Designing a minibinder against corrinoid adenosyltransferase

The target is a bacterial corrinoid adenosyltransferase.

Target sequence: MGNRLSAIVTRTGDTGTTGMADGTRRAKNDIRVHCLGEIDELNAALGVTLSFLQDLPEKQVLIGVQHDLFDIGAELCQPGKTLIKQLHIDSIETSAAKFNEPLPALKEFILPGGSQAVAFLHLARTICRRVERSLVLLKETENLNPITGQYINRLSDLLFILARSVANRDPGSEVYWQSKYSRLGDE

Starting binder sequence: MKREKAIELAIASYPPEVRERMLEVLEERGVLEDDSDMSFEDSLELAQESGFKSFEELAEYVKQ

Computed backbone of the complex, before any changes:
């Protein structure tokens, strides 16, 4: 566990390279190494979010996601390994539908923020979108489990919905964007 | 997610009869012909493609 998750942070990285779980070495700016670090960062961002959540049902979903992110890290450390499967996608989509159902329809784009938990959920969402961009770059040159890309894509939408779910426990707390064009239309 | 899924989630809070009519308008205006991916955060753009400011505006339109 630890050696696979710490491939990026080993002392042998002082030469601008790091070891992989498959025994190869890669430059620290290698796209696969970037993806590993960003998955770790995303998981840490969820950890921060969790520290601000009380006993809410959203908390258990996020813990499940943290375990899935470890599995993605393991896949990235061992090219060709497949741990993320359709059932993981189905689980994310089921959670998204469940937490979305009681939410009010969107009237406008939402400003990201609010409580600490909501603000960090939105931050994690944007980190997740950066992970997705990095996985797109990775698959241009290396094999990637295509389900893992789909998982990360769906995860950013789940994080948006969970941020709304947490925010709407205080109805009316979400702040909508007010465009200059919309305000000028009132004149 | 797929545009169809984004629409499904975006209108989930409306009654079934209203949702059905909203989908009919979206289909008539060509919004459902595209199966590309999008973020759910941007789902409001789908109502705007059909000529409404929001799904709430579309819902009010179909109730008339």
């Amino acid at each position: 566990m630890g050696n696979r998750l710490s491939a990026i942070v080993t002392r042998t990285g002082d030469t601008g390279t790091t070891g992989m779980a498959d025994g190869t070495r890669r430059a620290k700016n290698d796209i696969r190494v970037h993806c590993l670090g960003e998955i770790d960062e995303l998981n840490a961002a969820l950890g921060v979010t969790l520290s601000f959540l009380q006993d809410l049902p959203e908390k258990q979903v996020l813990i499940g996601v943290q375990h899935d992110l470890f599995d993605i890290g393991a896949e990235l450390c061992q090219p060709g390994k497949t741990l993320i499967k359709q059932l993981h996608i189905d689980s994310i989509e089921t959670s998204a539908a469940k937490f979305n159902e009681p939410l009010p329809a969107l009237k406008e784009f939402i400003l990201p923020g609010g409580s600490q938990a909501v603000a960090f959920l939105h931050l994690a969402r944007t980190i997740c979108r950066r992970v997705e961009r990095s996985l797109v770059l990775l698959k241009e040159t290396e094999n990637l489990n295509p389900i893992t890309g789909q998982y990360i894509n769906r995860l950013s939408d789940l994080l948006f919905i969970l941020a709304r779910s947490v925010a709407n426990r205080d109805p009316g707390s979400e702040v909508y964007w007010q465009s200059k064009y919309s305000r000028l239309g009132d004149e | 997610m797929k545009r169809e899924k984004a629409i499904e989630l975006a209108i989930a809070s409306y009654p079934p009869e209203v949702r059905e009519r909203m989908l009919e308008v979206l289909e008539e205006r060509g919004v459902l012909e595209d199966d590309s991916d999008m973020s759910f955060e941007d789902s409001l753009e789908l109502a705007q493609e059909s000529g409404f400011k929001s799904f709430e505006e579309l819902a009010e339109y179909v109730k008339q």

None of these binders has been made or tested, so every structure and every effect on binding is a prediction.

Round 1 makes the binder mutation E41W, and the result is a large predicted loss. In the starting design, E41 sits in a loop, forms a salt bridge with target R125 and rests against target F160. With tryptophan there, the binder has no reliable placement on the target. The mutation both removes a charge and adds a rigid double ring, and a plausible reading is that the ring is too bulky for the site. The starting design remains the parent sequence.

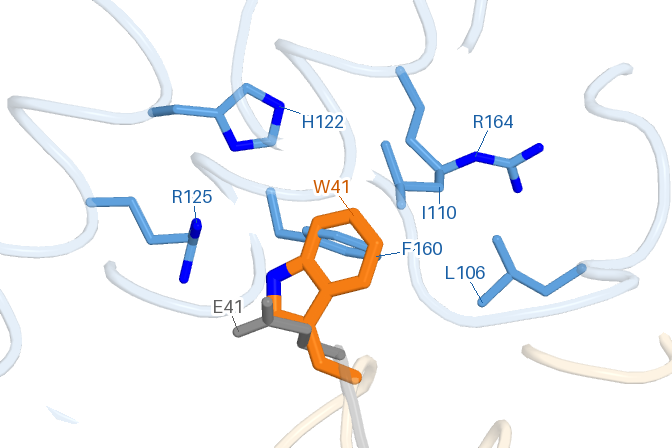
E41W laid onto the parent's pose near target R125 and F160, with the old side chain gray, the new one orange and target residues blue. Each close-up shows one of several predicted models, with close polar atoms joined by dashes; some don't hold up in repeat predictions, and the text doesn't count them.

Round 2 tries S54N, and the modelled interface improves. The serine, in a binder loop, only grazes target K107. Asparagine reaches farther, lies against K107 and hydrogen-bonds to its backbone. An amide suits a target loop, where backbone groups are often free to take a partner. Elsewhere, binder S39 gains a hydrogen bond to target R129. S54N joins the parent sequence.

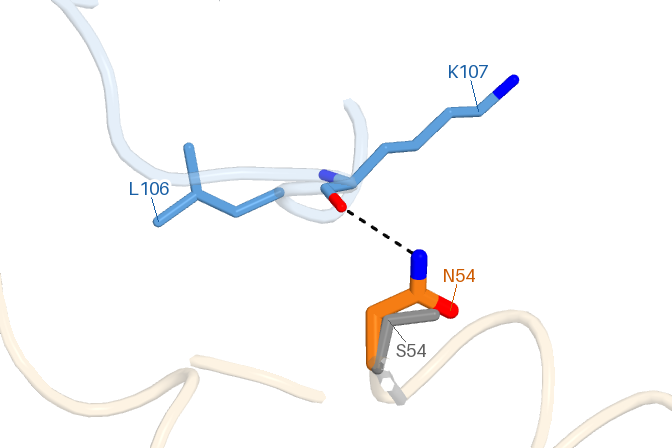
S54N beside target L106 and K107.

Round 3 introduces E56D, which leaves the prediction essentially unchanged. The glutamate, in binder helix 4, has no lasting contact with the target, whereas the shorter aspartate forms a salt bridge with target K107. However, binder N54 stops packing against that same lysine, so the two effects may cancel. The mutation is set aside.

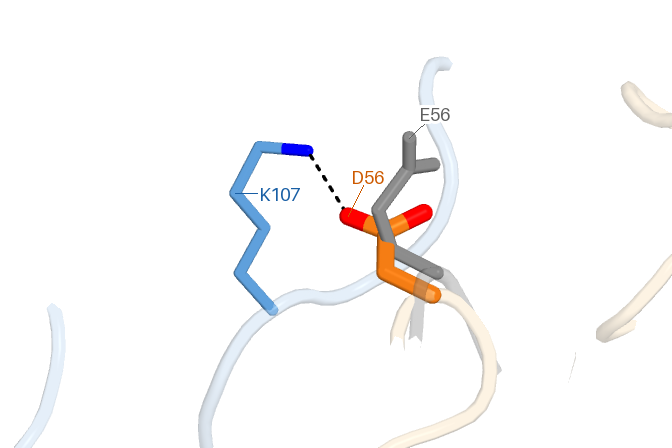
E56D beside target K107.

In round 4, S13L brings a large predicted loss. This binder loop serine lightly brushes target L103 and A105, and the leucine variant cannot be placed with confidence. Nonpolar neighbours might seem to invite a leucine, but there may be too little room, or the loop may need a small polar residue to keep its shape. The parent sequence keeps S13.

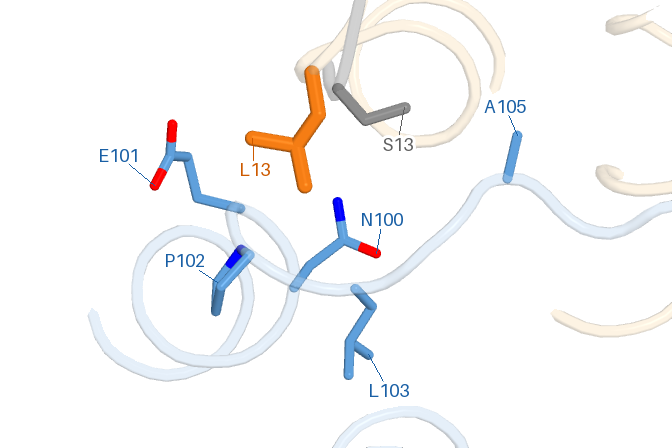
S13L laid onto the parent's pose near target N100, L103 and A105.

Round 5 combines S39P+E56D for a predicted gain. At binder loop position 39, proline trades the serine's hydrogen bond to target R129 for packing against that arginine. D56 again pairs with target K107, and binder E41 now also packs against target R125 and forms a salt bridge with R129. Proline restricts the backbone and may hold the loop in a shape that presents E41 well. Since E56D alone was neutral, the gain probably comes from the proline or from the combination. Both mutations are carried forward.

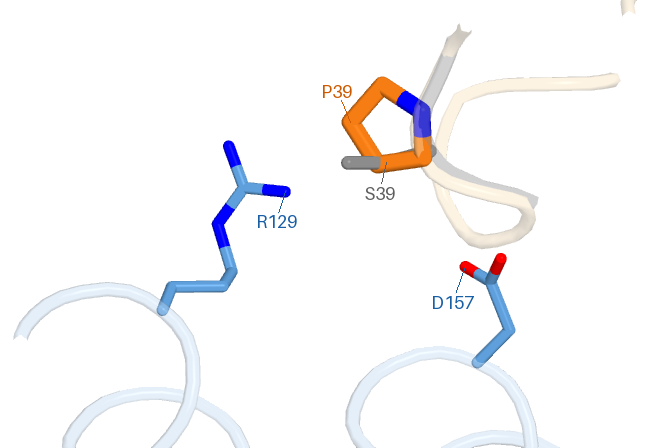
S39P beside target R129 and D157.

Round 6 tests L9D+S13L, and the modelled interface deteriorates sharply. L9, in binder helix 1, lies against target A97 and N100, with a backbone hydrogen bond to N100, while binder S13 skims target L103 and A105. The double mutant has no dependable bound arrangement. Aspartate is a poor substitute for nonpolar packing, but S13L was already damaging alone, so the effect of L9D cannot be separated out. Neither is kept.

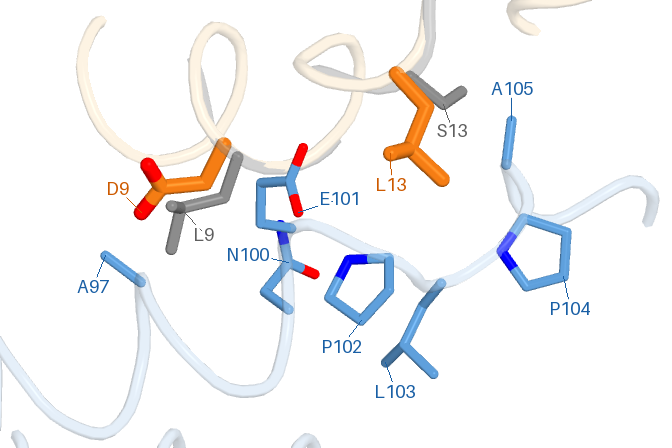
L9D+S13L laid onto the parent's pose near target A97, N100, L103 and A105.

Round 7 makes M38I+E45Y, and the outcome is a predicted gain. Binder loop position 38 makes only glancing contact with target D157 as either residue. Position 45, in binder helix 3, packs against target F109 both before and after. Tyrosine may give that phenylalanine a better, aromatic partner, and branched isoleucine may stiffen the loop, but the contacts do not reveal which matters. Both enter the parent sequence.

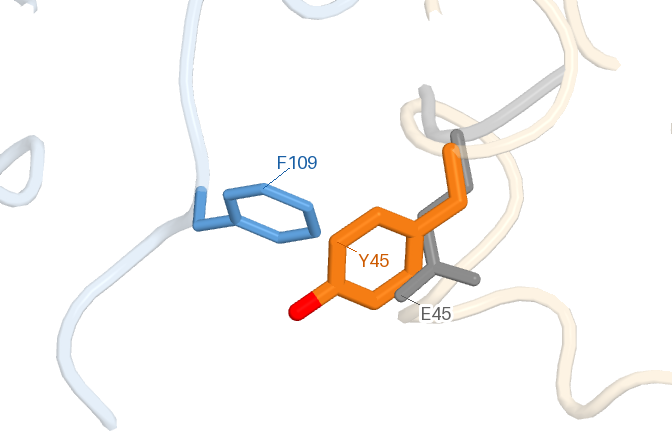
E45Y beside target F109.

With S43M in round 8, the modelled interface improves. The serine in binder helix 3 hardly reaches target L106, while the long, flexible methionine settles against it. This added hydrophobic contact is the likely benefit, and it apparently outweighs a side effect: binder E41 now lies near the similarly charged target D157. S43M is retained.

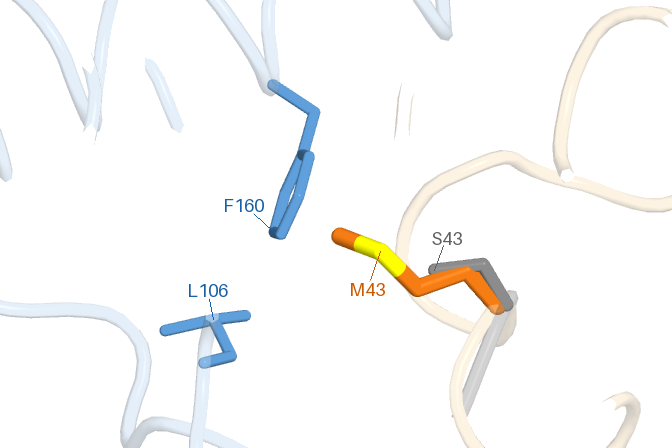
S43M beside target L106 and F160.

Round 9 tries F52I and gives a large predicted loss. This binder loop residue has no persistent contact with the target, yet the variant lacks a convincing bound position. Interface contacts do not explain the result; perhaps the phenylalanine supports the binder's own fold. F52 stays.

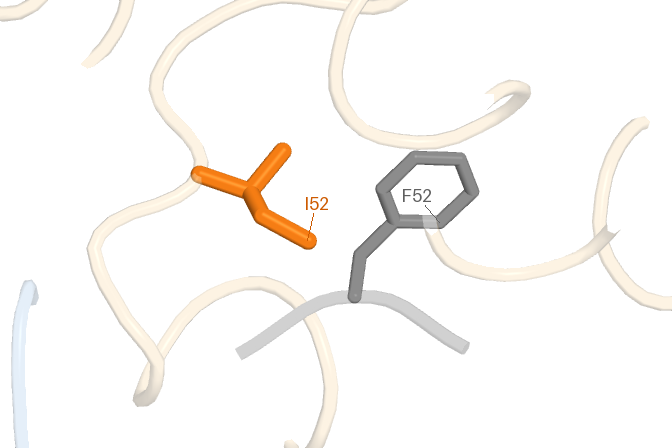
F52I laid onto the parent's pose, with no target residue close enough to draw.

In round 10, Y45H makes no appreciable difference to the prediction. Histidine packs against target F109 just as tyrosine does, which suggests that a smaller ring can serve here. The parent sequence keeps Y45.

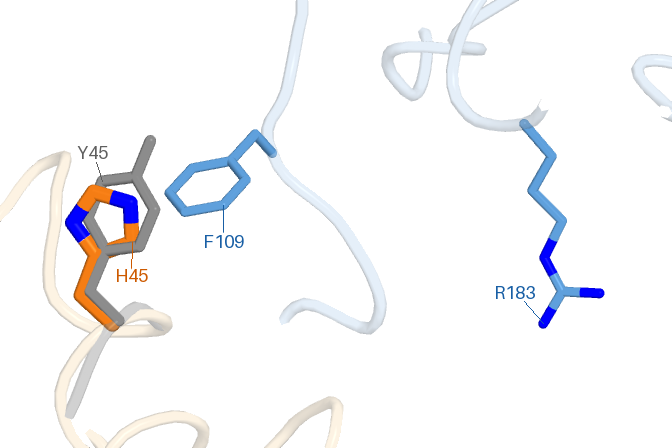
Y45H beside target F109 and R183.

Round 11 introduces L9M, and the modelled interface holds steady. The binder's packing shifts from target A97 to A96 and N100, and the backbone hydrogen bond to N100 persists. This stretch of target helix seems to accept either nonpolar side chain. The mutation is not adopted.

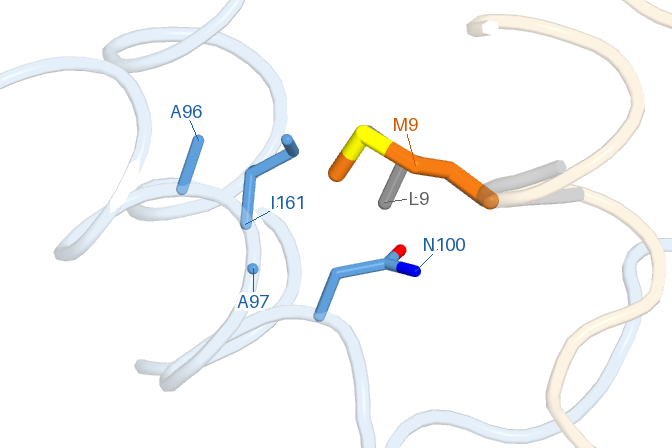
L9M beside target A96, A97 and N100.

Round 12 pairs D42I+L44N, with a large predicted loss. In the parent sequence, loop residue D42 only brushes target F109, while L44 in helix 3 lies against target E108 and F109. No trustworthy complex emerges for the variant. Polar asparagine may spoil the leucine's packing, or losing an aspartate just before helix 3 may destabilize the start of that helix. Neither mutation is tested alone, and both are dropped.

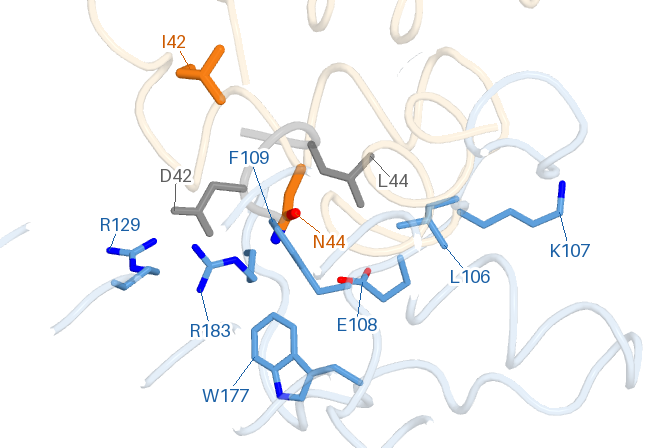
D42I+L44N laid onto the parent's pose near target L106, E108 and F109.

Round 13 tests E41Q, and predicted binding stays about level. Binder E41 has salt bridges with target R125 and R129 and packs against R125 and F160, but it also sits close to target D157. Glutamine hydrogen-bonds to R125 and keeps the F160 contact. Relief from charge repulsion may offset the lost salt bridges. E41 remains.

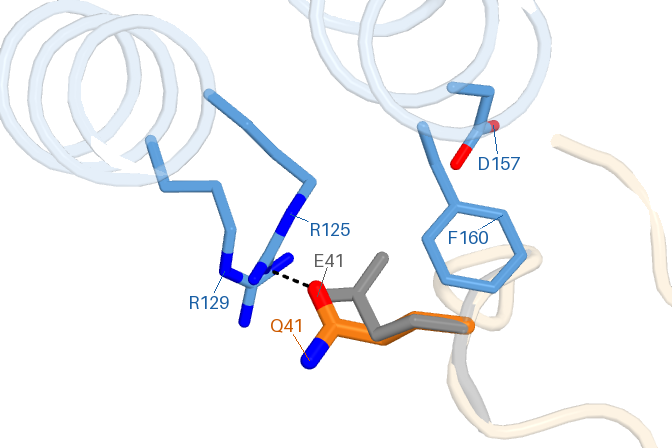
E41Q among target R125, R129, D157 and F160.

Round 14 makes F40N, and the modelled interface deteriorates severely. Binder loop residue F40 lies against D157, F160 and I161 on a target helix and has a backbone hydrogen bond to D157. With asparagine, the binder's placement becomes uncertain. A small polar side chain probably cannot cover this hydrophobic patch as the ring does. The parent sequence keeps F40.

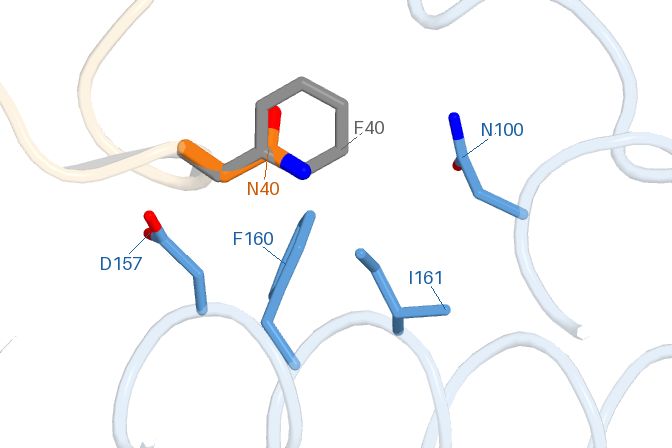
F40N laid onto the parent's pose near target D157, F160 and I161.

In round 15, E41M yields neither a clear predicted gain nor a loss. Methionine gives up the salt bridges, avoids the repulsion from target D157 and still packs against target R125 and F160. Charge therefore seems dispensable here, which supports bulk as the trouble with tryptophan, although that was tried on an earlier parent sequence. E41M is not carried forward.

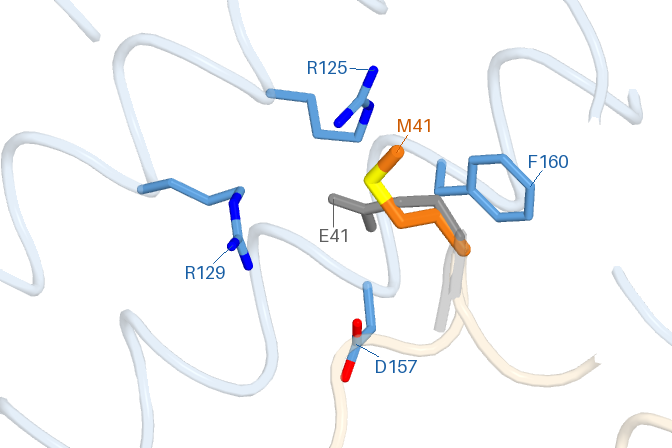
E41M among target R125, R129, D157 and F160.

Round 16 tries K53R, and the prediction is much the same. The lysine, in a binder loop, makes only marginal contact with target K107 and E108, and arginine finds no stable partner. Exchanging positive residues at the edge of the interface presumably changes little. K53 stays.

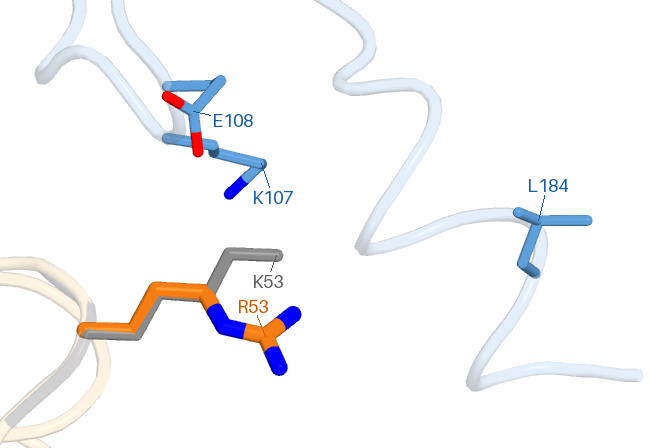
K53R near target K107, E108 and L184.

Round 17 introduces N54W and produces a large predicted loss. Tryptophan packs against target K107 and E108 but loses the asparagine's hydrogen bond to the K107 backbone. Serine also lacked that bond and fared worse than asparagine, so the specific polar contact appears to matter more than added surface. The mutation is discarded.

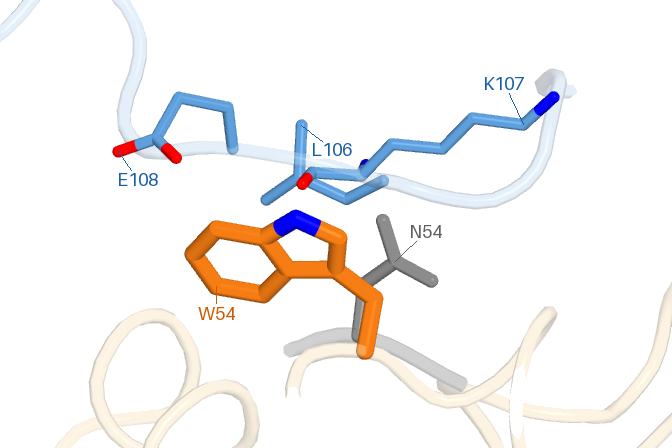
N54W beside target L106, K107 and E108.

The best design overall is the parent sequence established in round 8. It carries M38I+S39P+S43M+E45Y+S54N+E56D, shows a large predicted gain over the start and has a confidently modelled interface.

Final binder sequence: MKREKAIELAIASYPPEVRERMLEVLEERGVLEDDSDIPFEDMLYLAQESGFKNFDELAEYVKQ

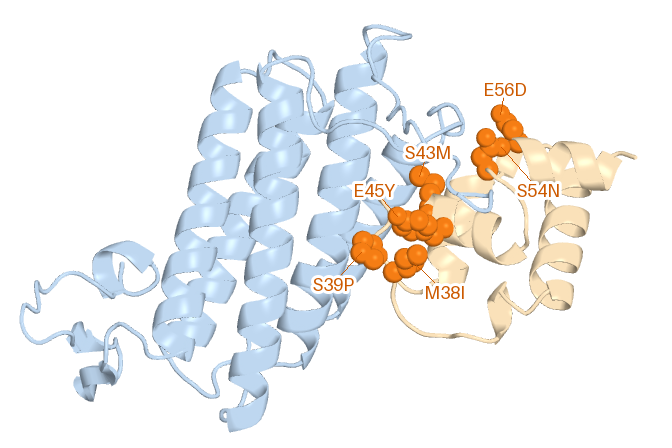
The whole final complex, with the target pale blue, the binder pale orange and the side chains that differ from the start as orange spheres.

Against this target, the predictions favor a nonpolar centre built from binder positions 39 to 45. Phenylalanine at 40 covers target F160 and I161, methionine at 43 reaches target L106, and leucine at 44 and a ring at 45, either tyrosine or histidine, meet target F109. Proline at 39 rests against target R129. Position 41 suits a flexible side chain of moderate size beside target R125 and F160, with glutamate, glutamine and methionine about equal.

Around that centre, the favored design holds target K107 with a hydrogen bond from asparagine at 54 and a salt bridge from aspartate at 56, though the aspartate brings no predicted gain alone. Leucine or methionine serves at binder position 9, near target N100. Binder M1 contacts target N153 and D157, and binder Y14 contacts target A105, but alternatives there are unexplored.

The predictions argue against tryptophan at binder positions 41 and 54, leucine at 13, asparagine at 40 and isoleucine at 52, even though that last position has no steady contact with the target. They also disfavor L9D+S13L and D42I+L44N as pairs, so it is prudent to keep positions 9 and 44 nonpolar.